Scientist: A phenylalanine stands out from a helix near the start of the target, and both helices of a 64-residue minibinder gather around it. The target is an ArpU family phage transcriptional regulator from Lactobacillaceae.

Target sequence: MELDLKKAQEFQLQFDRMEVDTIETAAKVRNFFKQDYPKLIRWAGVNGGYIKSPVMSDEPRSPSFGNRAEEKMDKRIYAQQTLASVGKAINVISDESRRILIGVYADNKDAWSMCEVLGCERSRYQQKKRKAENEFADAFETCCLWWKDLHVYK

Starting binder: SELIRIRSKYVRGLKLALKRAIDVFDNADDSDSFDEKMEMALSVFKATAAIATKNYIESLRKLQ

How do the two meet?

Colleague: The structures and the effects on binding all come from computation, not measurement. That ring is the target's Phe11, surrounded by the binder's Leu16, Ala17, Arg20, Thr48 and Ile51. The binder's Lys9 and Asn55 cover target Phe15, while its Ser8, Arg12 and Lys15 converge on target Glu141.

Scientist: Does the binder hold the target more tightly with arginine in place of Ile4?

Colleague: No, predicted binding is far weaker. Ile4, on the binder's first helix, rests against target Val92, Asp138 and Ala139, and with arginine no reliable pose emerges. Despite the acid nearby, the spot probably suits a compact hydrophobic group better than a long, charged one.

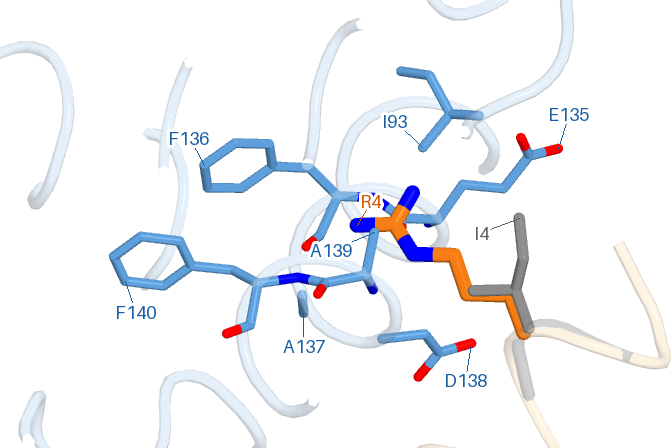
Arginine (orange) in place of Ile4 (gray), laid onto the earlier pose, with target residues including Ile93, Asp138 and Ala139 in blue. Each close-up shows one of several predicted models, with close polar atoms joined by dashes; the description keeps to bonds found in a majority of the models.

Scientist: Does the variant with arginine in place of Lys9 outperform the starting binder?

Colleague: Yes, it is predicted to outperform it, and it becomes the working design. This first-helix position still lies against target Phe15 and now adds a salt bridge to target Asp16. Arginine's broad, flat tip plausibly reaches the acid more readily. The binder's Ile4 also picks up target Ile93.

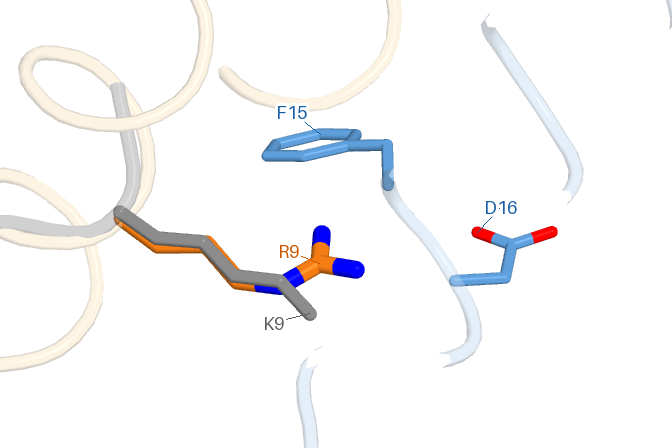
Arginine in place of Lys9, with target Phe15 and Asp16.

Scientist: Does valine in place of Gly13 help or hurt?

Colleague: It hurts badly in the prediction. Gly13, on the first helix, only grazes target Phe11 and Phe15, and the valine variant cannot be placed with confidence. My inference is that the absence of a side chain leaves room for those rings.

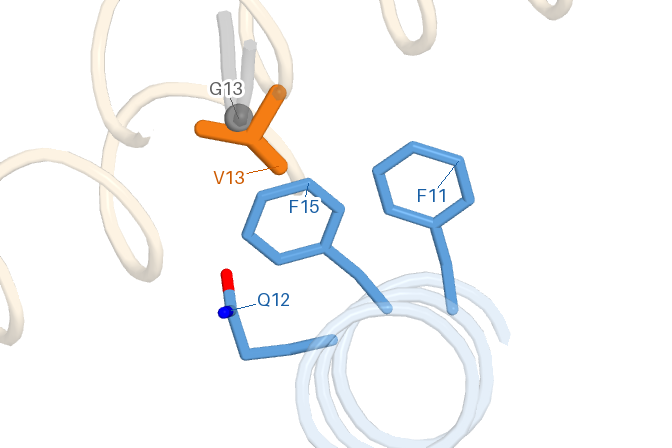
Valine in place of Gly13, with target Phe11, Gln12 and Phe15.

Scientist: True or false: histidine in place of Lys15 weakens binding.

Colleague: True, modelled binding weakens. Lys15 reaches from the first helix to form a salt bridge with target Glu141, whereas histidine makes no lasting contact. Shorter and mostly uncharged, it is probably a poor partner for that acid.

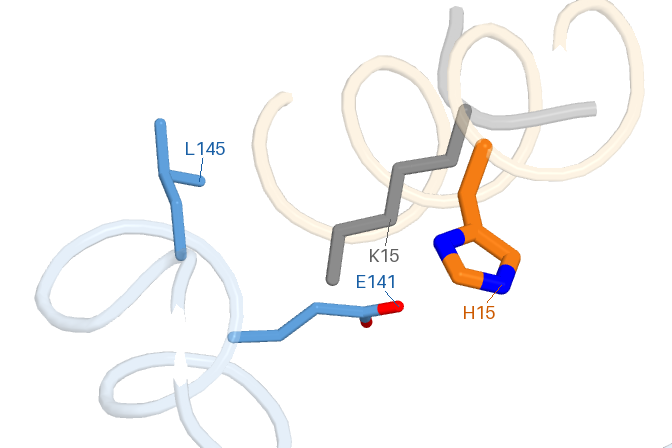
Histidine in place of Lys15, with target Glu141 and Leu145.

Scientist: Is binding tighter with glycine in place of Lys15?

Colleague: No, it is expected to be weaker, so lysine stays. The bridge to target Glu141 disappears again, and the binder's Ile4 loses target Ile93. Glycine can also loosen a helix, but the missing charge pair would explain both replacements.

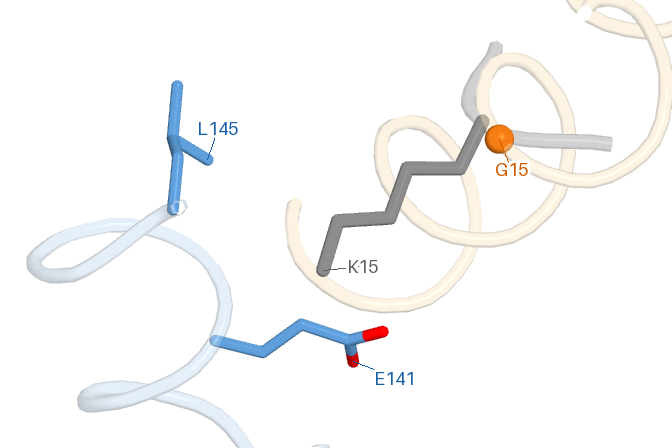
Glycine in place of Lys15, with target Glu141 and Leu145.

Scientist: Does methionine in place of Arg9 outperform the working design?

Colleague: No, it is predicted to underperform. Methionine still covers target Phe15 but cannot form the salt bridge with target Asp16, and the binder's Ser1 parts from target Glu135. Covering the ring seems to be only part of what arginine contributes.

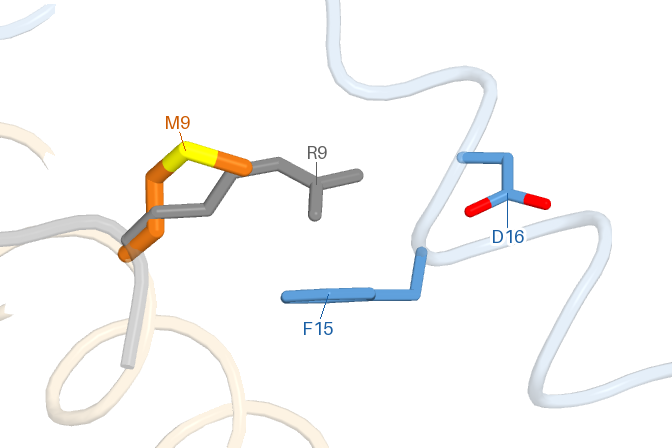
Methionine in place of Arg9, with target Phe15 and Asp16.

Scientist: Does lysine in place of Leu16 help or hurt?

Colleague: It hurts predicted binding. Leu16, on the first helix, nestles among target Phe11, Gln14 and Phe15, and lysine keeps only Phe15. The binder shifts: its Gly13 backbone gains a hydrogen bond to target Gln12, but its Arg9 loses target Phe15 and Asp16. A charge is probably unwelcome on this aromatic patch.

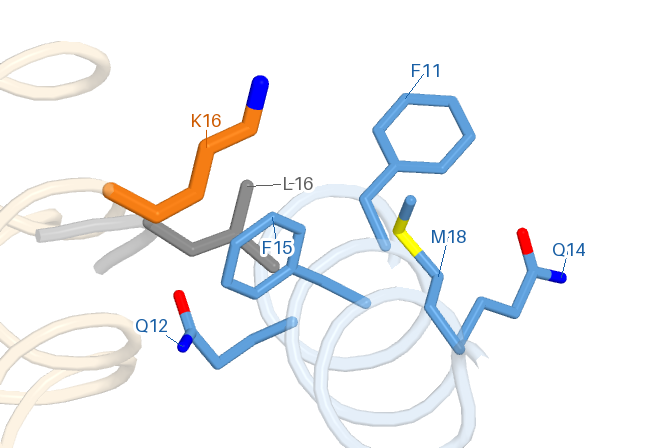
Lysine in place of Leu16, with target Phe11, Gln12, Gln14, Phe15 and Met18.

Scientist: True or false: histidine in place of Leu16 makes a weaker binder.

Colleague: False, computed binding barely changes, and leucine stays. Histidine lies against target Gln12 and Phe15 and hydrogen-bonds to the glutamine. The pose moves here too, costing the binder's Arg9 its partners, while its Ser8 bonds to the backbone of target Asp138. Gains and losses appear to cancel.

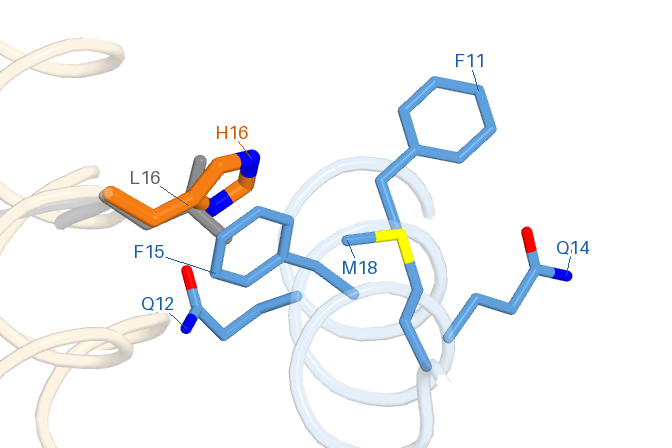
Histidine in place of Leu16, with target Phe11, Gln12, Gln14, Phe15 and Met18.

Scientist: Does the variant with aspartate in place of Leu16 bind more tightly?

Colleague: No, modelled binding is weaker. Aspartate retains only target Phe15, and the binder's Ala17 and Thr48 both come away from target Phe11, although its Ser43 gains a hydrogen bond to target Asp4. Charges of both signs fare worse, which suggests the position prefers a neutral side chain.

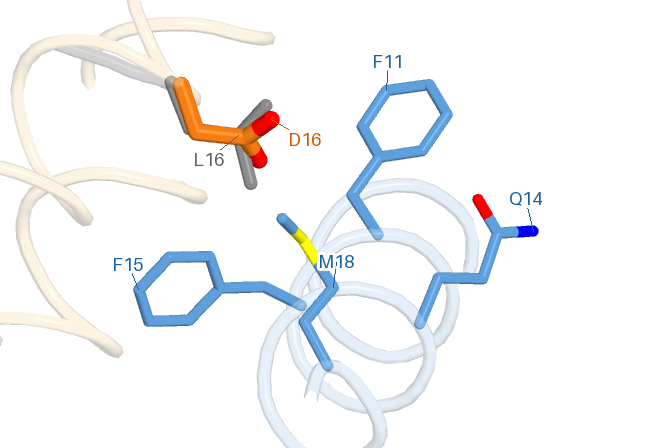
Aspartate in place of Leu16, with target Phe11, Gln14, Phe15 and Met18.

Scientist: Does lysine in place of Arg20 outperform the working design?

Colleague: Yes, in the prediction it does, and the mutation is carried forward alongside Arg9. Like arginine, lysine at this first-helix position leans on target Phe11 and hydrogen-bonds to target Gln14. The gains lie elsewhere: the binder's Arg9 bonds to the backbone of target Phe15, its Val24 meets target Lys7, and its Ser43 bonds to target Asp4. The slimmer side chain may let the helices settle differently, at some cost to contacts near the binder's N-terminus.

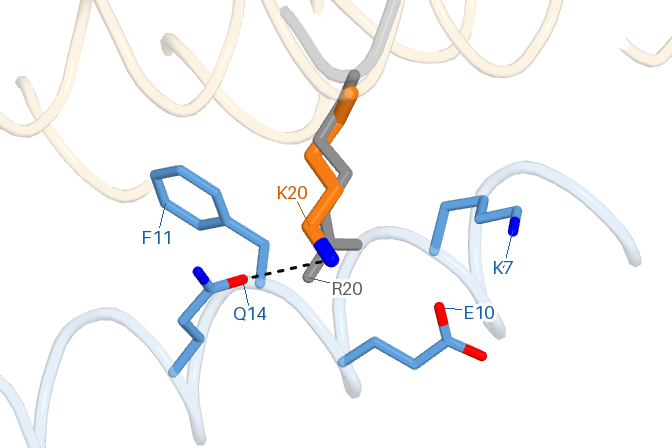
Lysine in place of Arg20, with target Lys7, Glu10, Phe11 and Gln14.

Scientist: Does alanine in place of Arg9 help or hurt?

Colleague: It hurts predicted binding greatly. Alanine hardly reaches target Phe15, giving up the ring packing, the backbone hydrogen bond and the salt bridge to target Asp16. The binder's Leu16 slips off that ring too. Methionine keeps the packing, which may be why its penalty is milder.

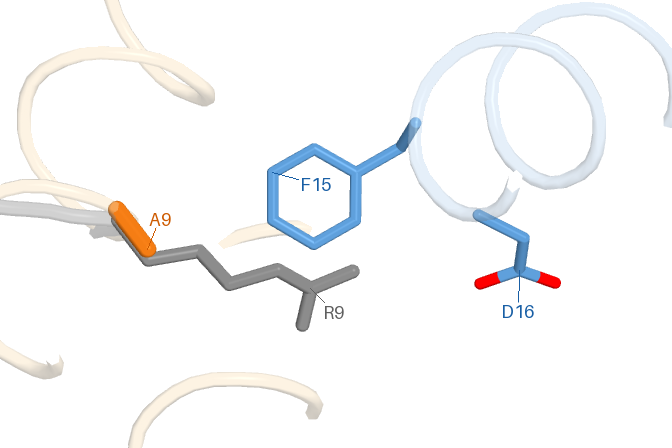
Alanine in place of Arg9, with target Phe15 and Asp16.

Scientist: True or false: glutamine in place of Thr48 weakens binding.

Colleague: True, it is computed to be far weaker. Either residue touches target Phe11 from the second helix, but with glutamine the binder's Lys20 loses target Phe11 and Gln14, and its Arg9 loses the backbone bond. The longer side chain may disturb the fit around the ring, outweighing a hydrogen bond gained between binder Asn55 and target Gln12.

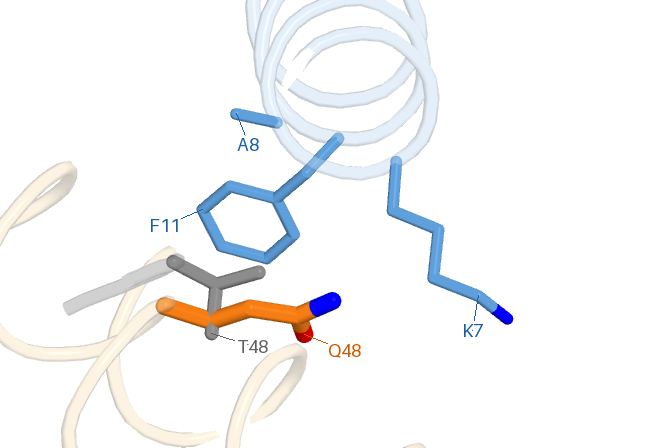
Glutamine in place of Thr48, with target Lys7, Ala8 and Phe11.

Scientist: Is binding tighter with isoleucine in place of Met40?

Colleague: No, predicted binding is essentially unchanged, so methionine stays. Both side chains merely brush target Leu3 from the second helix. Contacts appear elsewhere, such as binder Val44 with target Asp4, but this exchange of hydrophobic groups at the rim seems to matter little.

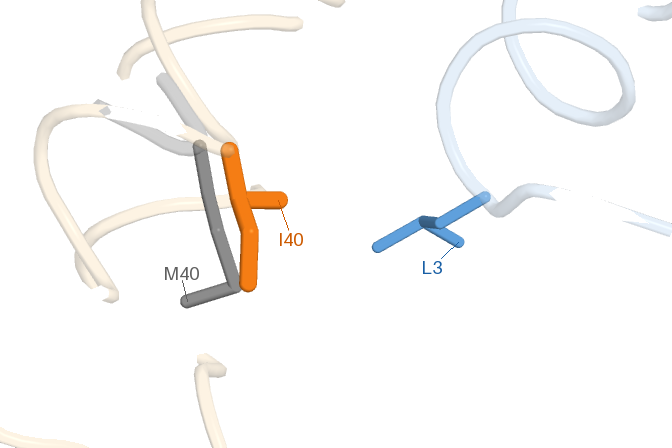
Isoleucine in place of Met40, with target Leu3.

Scientist: Does glutamate in place of Lys15 outperform the working design?

Colleague: No, it is predicted to underperform by a wide margin. The salt bridge to target Glu141 loses its positive partner, and no dependable pose is found. Setting acid against acid probably adds repulsion, which would explain a larger loss than with histidine or glycine.

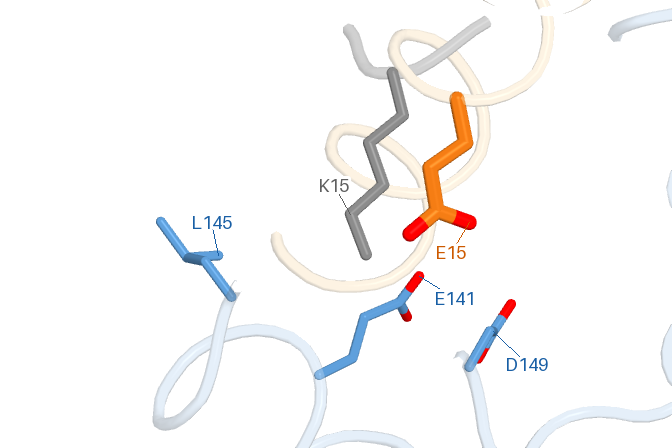
Glutamate in place of Lys15, with target Glu141, Leu145 and Asp149.

Scientist: With Arg9 and Lys20 now in the binder, does arginine in place of Ile4 help or hurt?

Colleague: It again hurts modelled binding severely. Isoleucine's fit against target Val92, Asp138 and Ala139 gives way to an uncertain placement of the whole binder. The same result in both backgrounds suggests a local mismatch.

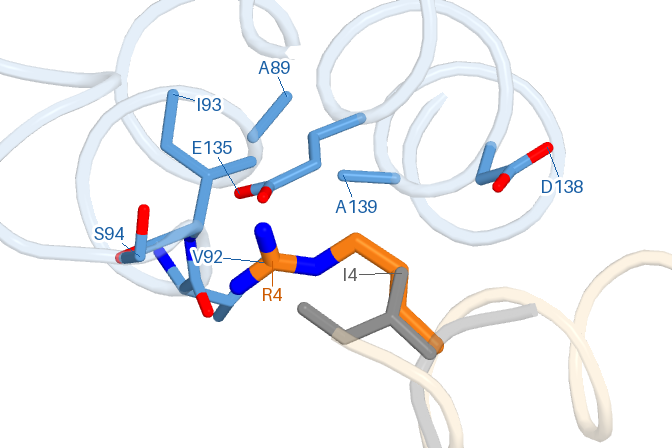
Arginine in place of Ile4, laid onto the earlier pose, with target residues including Val92, Asp138 and Ala139.

Scientist: True or false: valine in place of Thr48 makes a weaker binder.

Colleague: True, a far weaker one in the prediction. Valine still meets target Phe11, but the binder's Leu16, Ala17 and Val24 lose target Phe15, Phe11 and Lys7, respectively. Valine is about threonine's size, so bulk alone cannot explain both this and glutamine. A small side chain with a hydroxyl may be needed, though the contacts show no role for that hydroxyl.

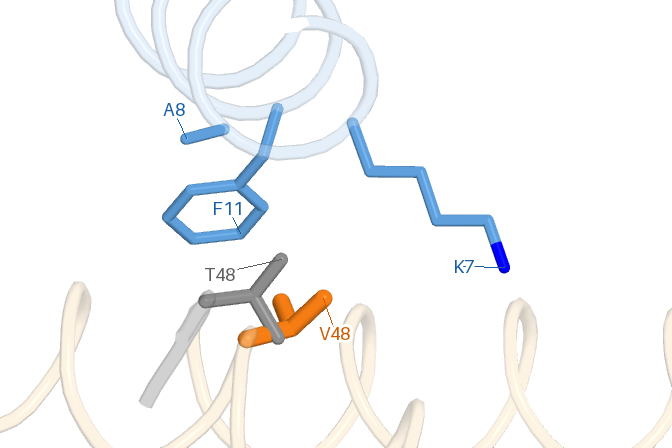
Valine in place of Thr48, with target Lys7, Ala8 and Phe11.

Scientist: Does the variant with glutamate in place of Asn55 bind more tightly?

Colleague: Yes, predicted binding is far tighter, and the mutation joins the working design. Both residues rest on target Phe15 from the second helix, yet glutamate sits near the like charge of target Asp16, normally a liability. The binder's Ser1, Arg12 and Val44 gain packing against target Glu135, Glu141 and Asp4, respectively, while its Ile4 loses target Val92. The overall fit may improve, but the local contacts do not explain so large a gain.

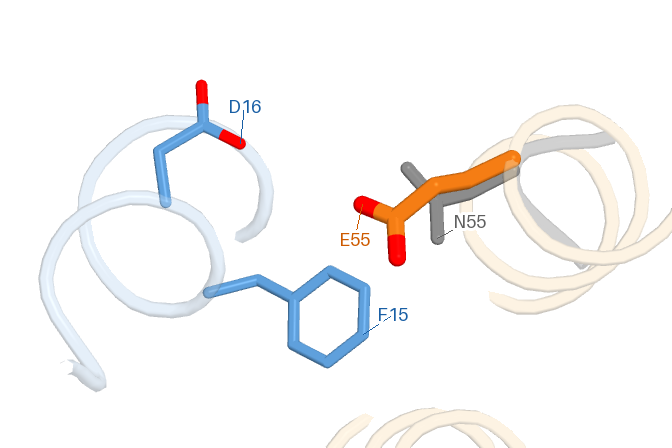
Glutamate in place of Asn55, with target Phe15 and Asp16.

Scientist: Does tyrosine in place of Glu55 outperform the working design?

Colleague: No, it is computed to underperform. Tyrosine stays on target Phe15 and removes the like charge beside target Asp16. The binder's Ile4 regains target Val92, but its Ala17 loses target Phe11. Apparently an aromatic ring does not replace whatever glutamate supplies.

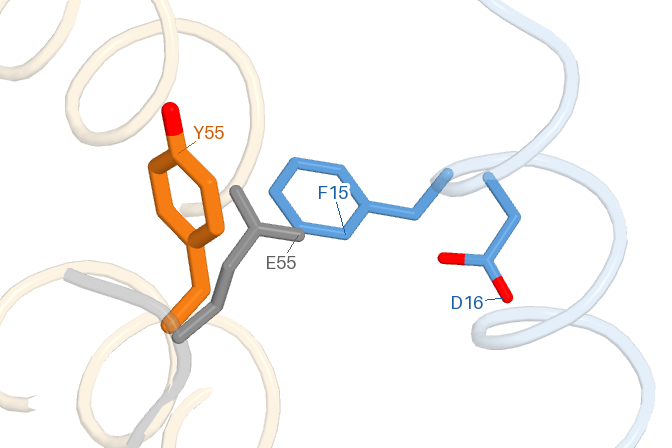
Tyrosine in place of Glu55, with target Phe15 and Asp16.

Scientist: Does asparagine in place of Ile51 help or hurt?

Colleague: It hurts predicted binding a great deal. Ile51, on the second helix, fits against target Ala8, Phe11 and Gln12, while asparagine only skims the latter two. The binder's Ala17 also loses that ring. A polar amide probably leaves this hydrophobic surface poorly covered.

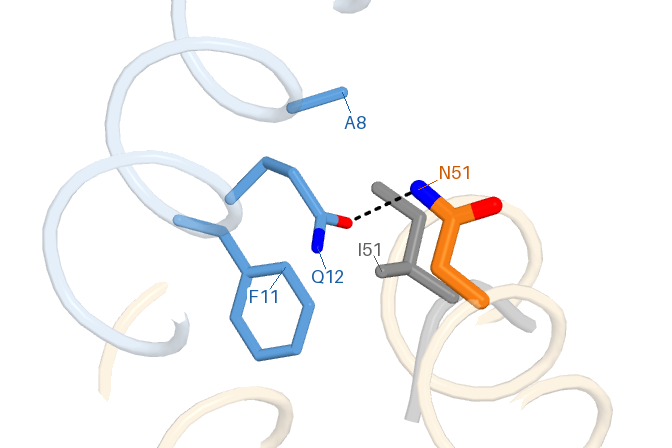
Asparagine in place of Ile51, with target Ala8, Phe11 and Gln12.

Scientist: Which design comes out best overall?

Colleague: The one with arginine in place of Lys9, lysine in place of Arg20 and glutamate in place of Asn55. It is predicted to bind far better than the starting binder, and its interface is modelled with confidence.

Final binder: SELIRIRSRYVRGLKLALKKAIDVFDNADDSDSFDEKMEMALSVFKATAAIATKEYIESLRKLQ

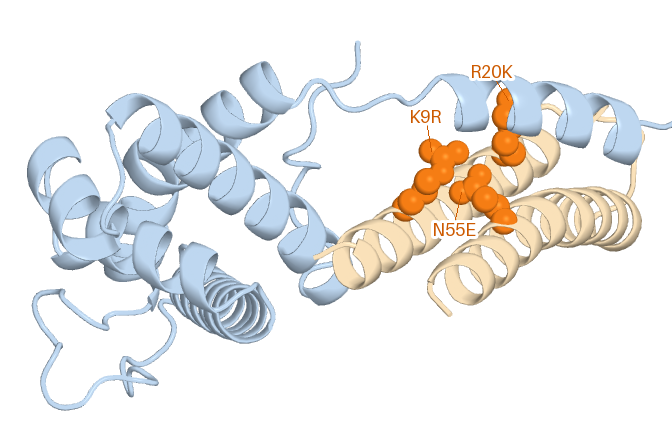
The whole final complex, with the target pale blue, the binder pale orange and the side chains that differ from the start as orange spheres.

Scientist: So what does this target want from a binder?

Colleague: The predictions favor a close fit around target Phe11 and Phe15. On the binder, that means hydrophobic Ile51, threonine at 48, glycine at 13 to leave room, and a neutral residue at 16, where histidine matches leucine in a shifted pose. Lysine is preferred to arginine at 20, and glutamate to asparagine or tyrosine at 55, though why glutamate wins is unclear. Arginine does best at 9, where it holds both the ring and the backbone of target Phe15, even though its salt bridge to target Asp16 is absent from the final model.

Across the site, the predictions favor a positive charge at binder position 15 facing target Glu141, and compact, hydrophobic isoleucine at binder position 4. The binder's Ser8 and Arg12 also engage that glutamate, though no variant tests them, and its position 40 tolerates isoleucine. The changes to avoid in the binder are arginine at 4, a stub at 9, bulk at 13, a lost or reversed charge at 15, either charge at 16, valine or glutamine at 48, and a small polar side chain at 51.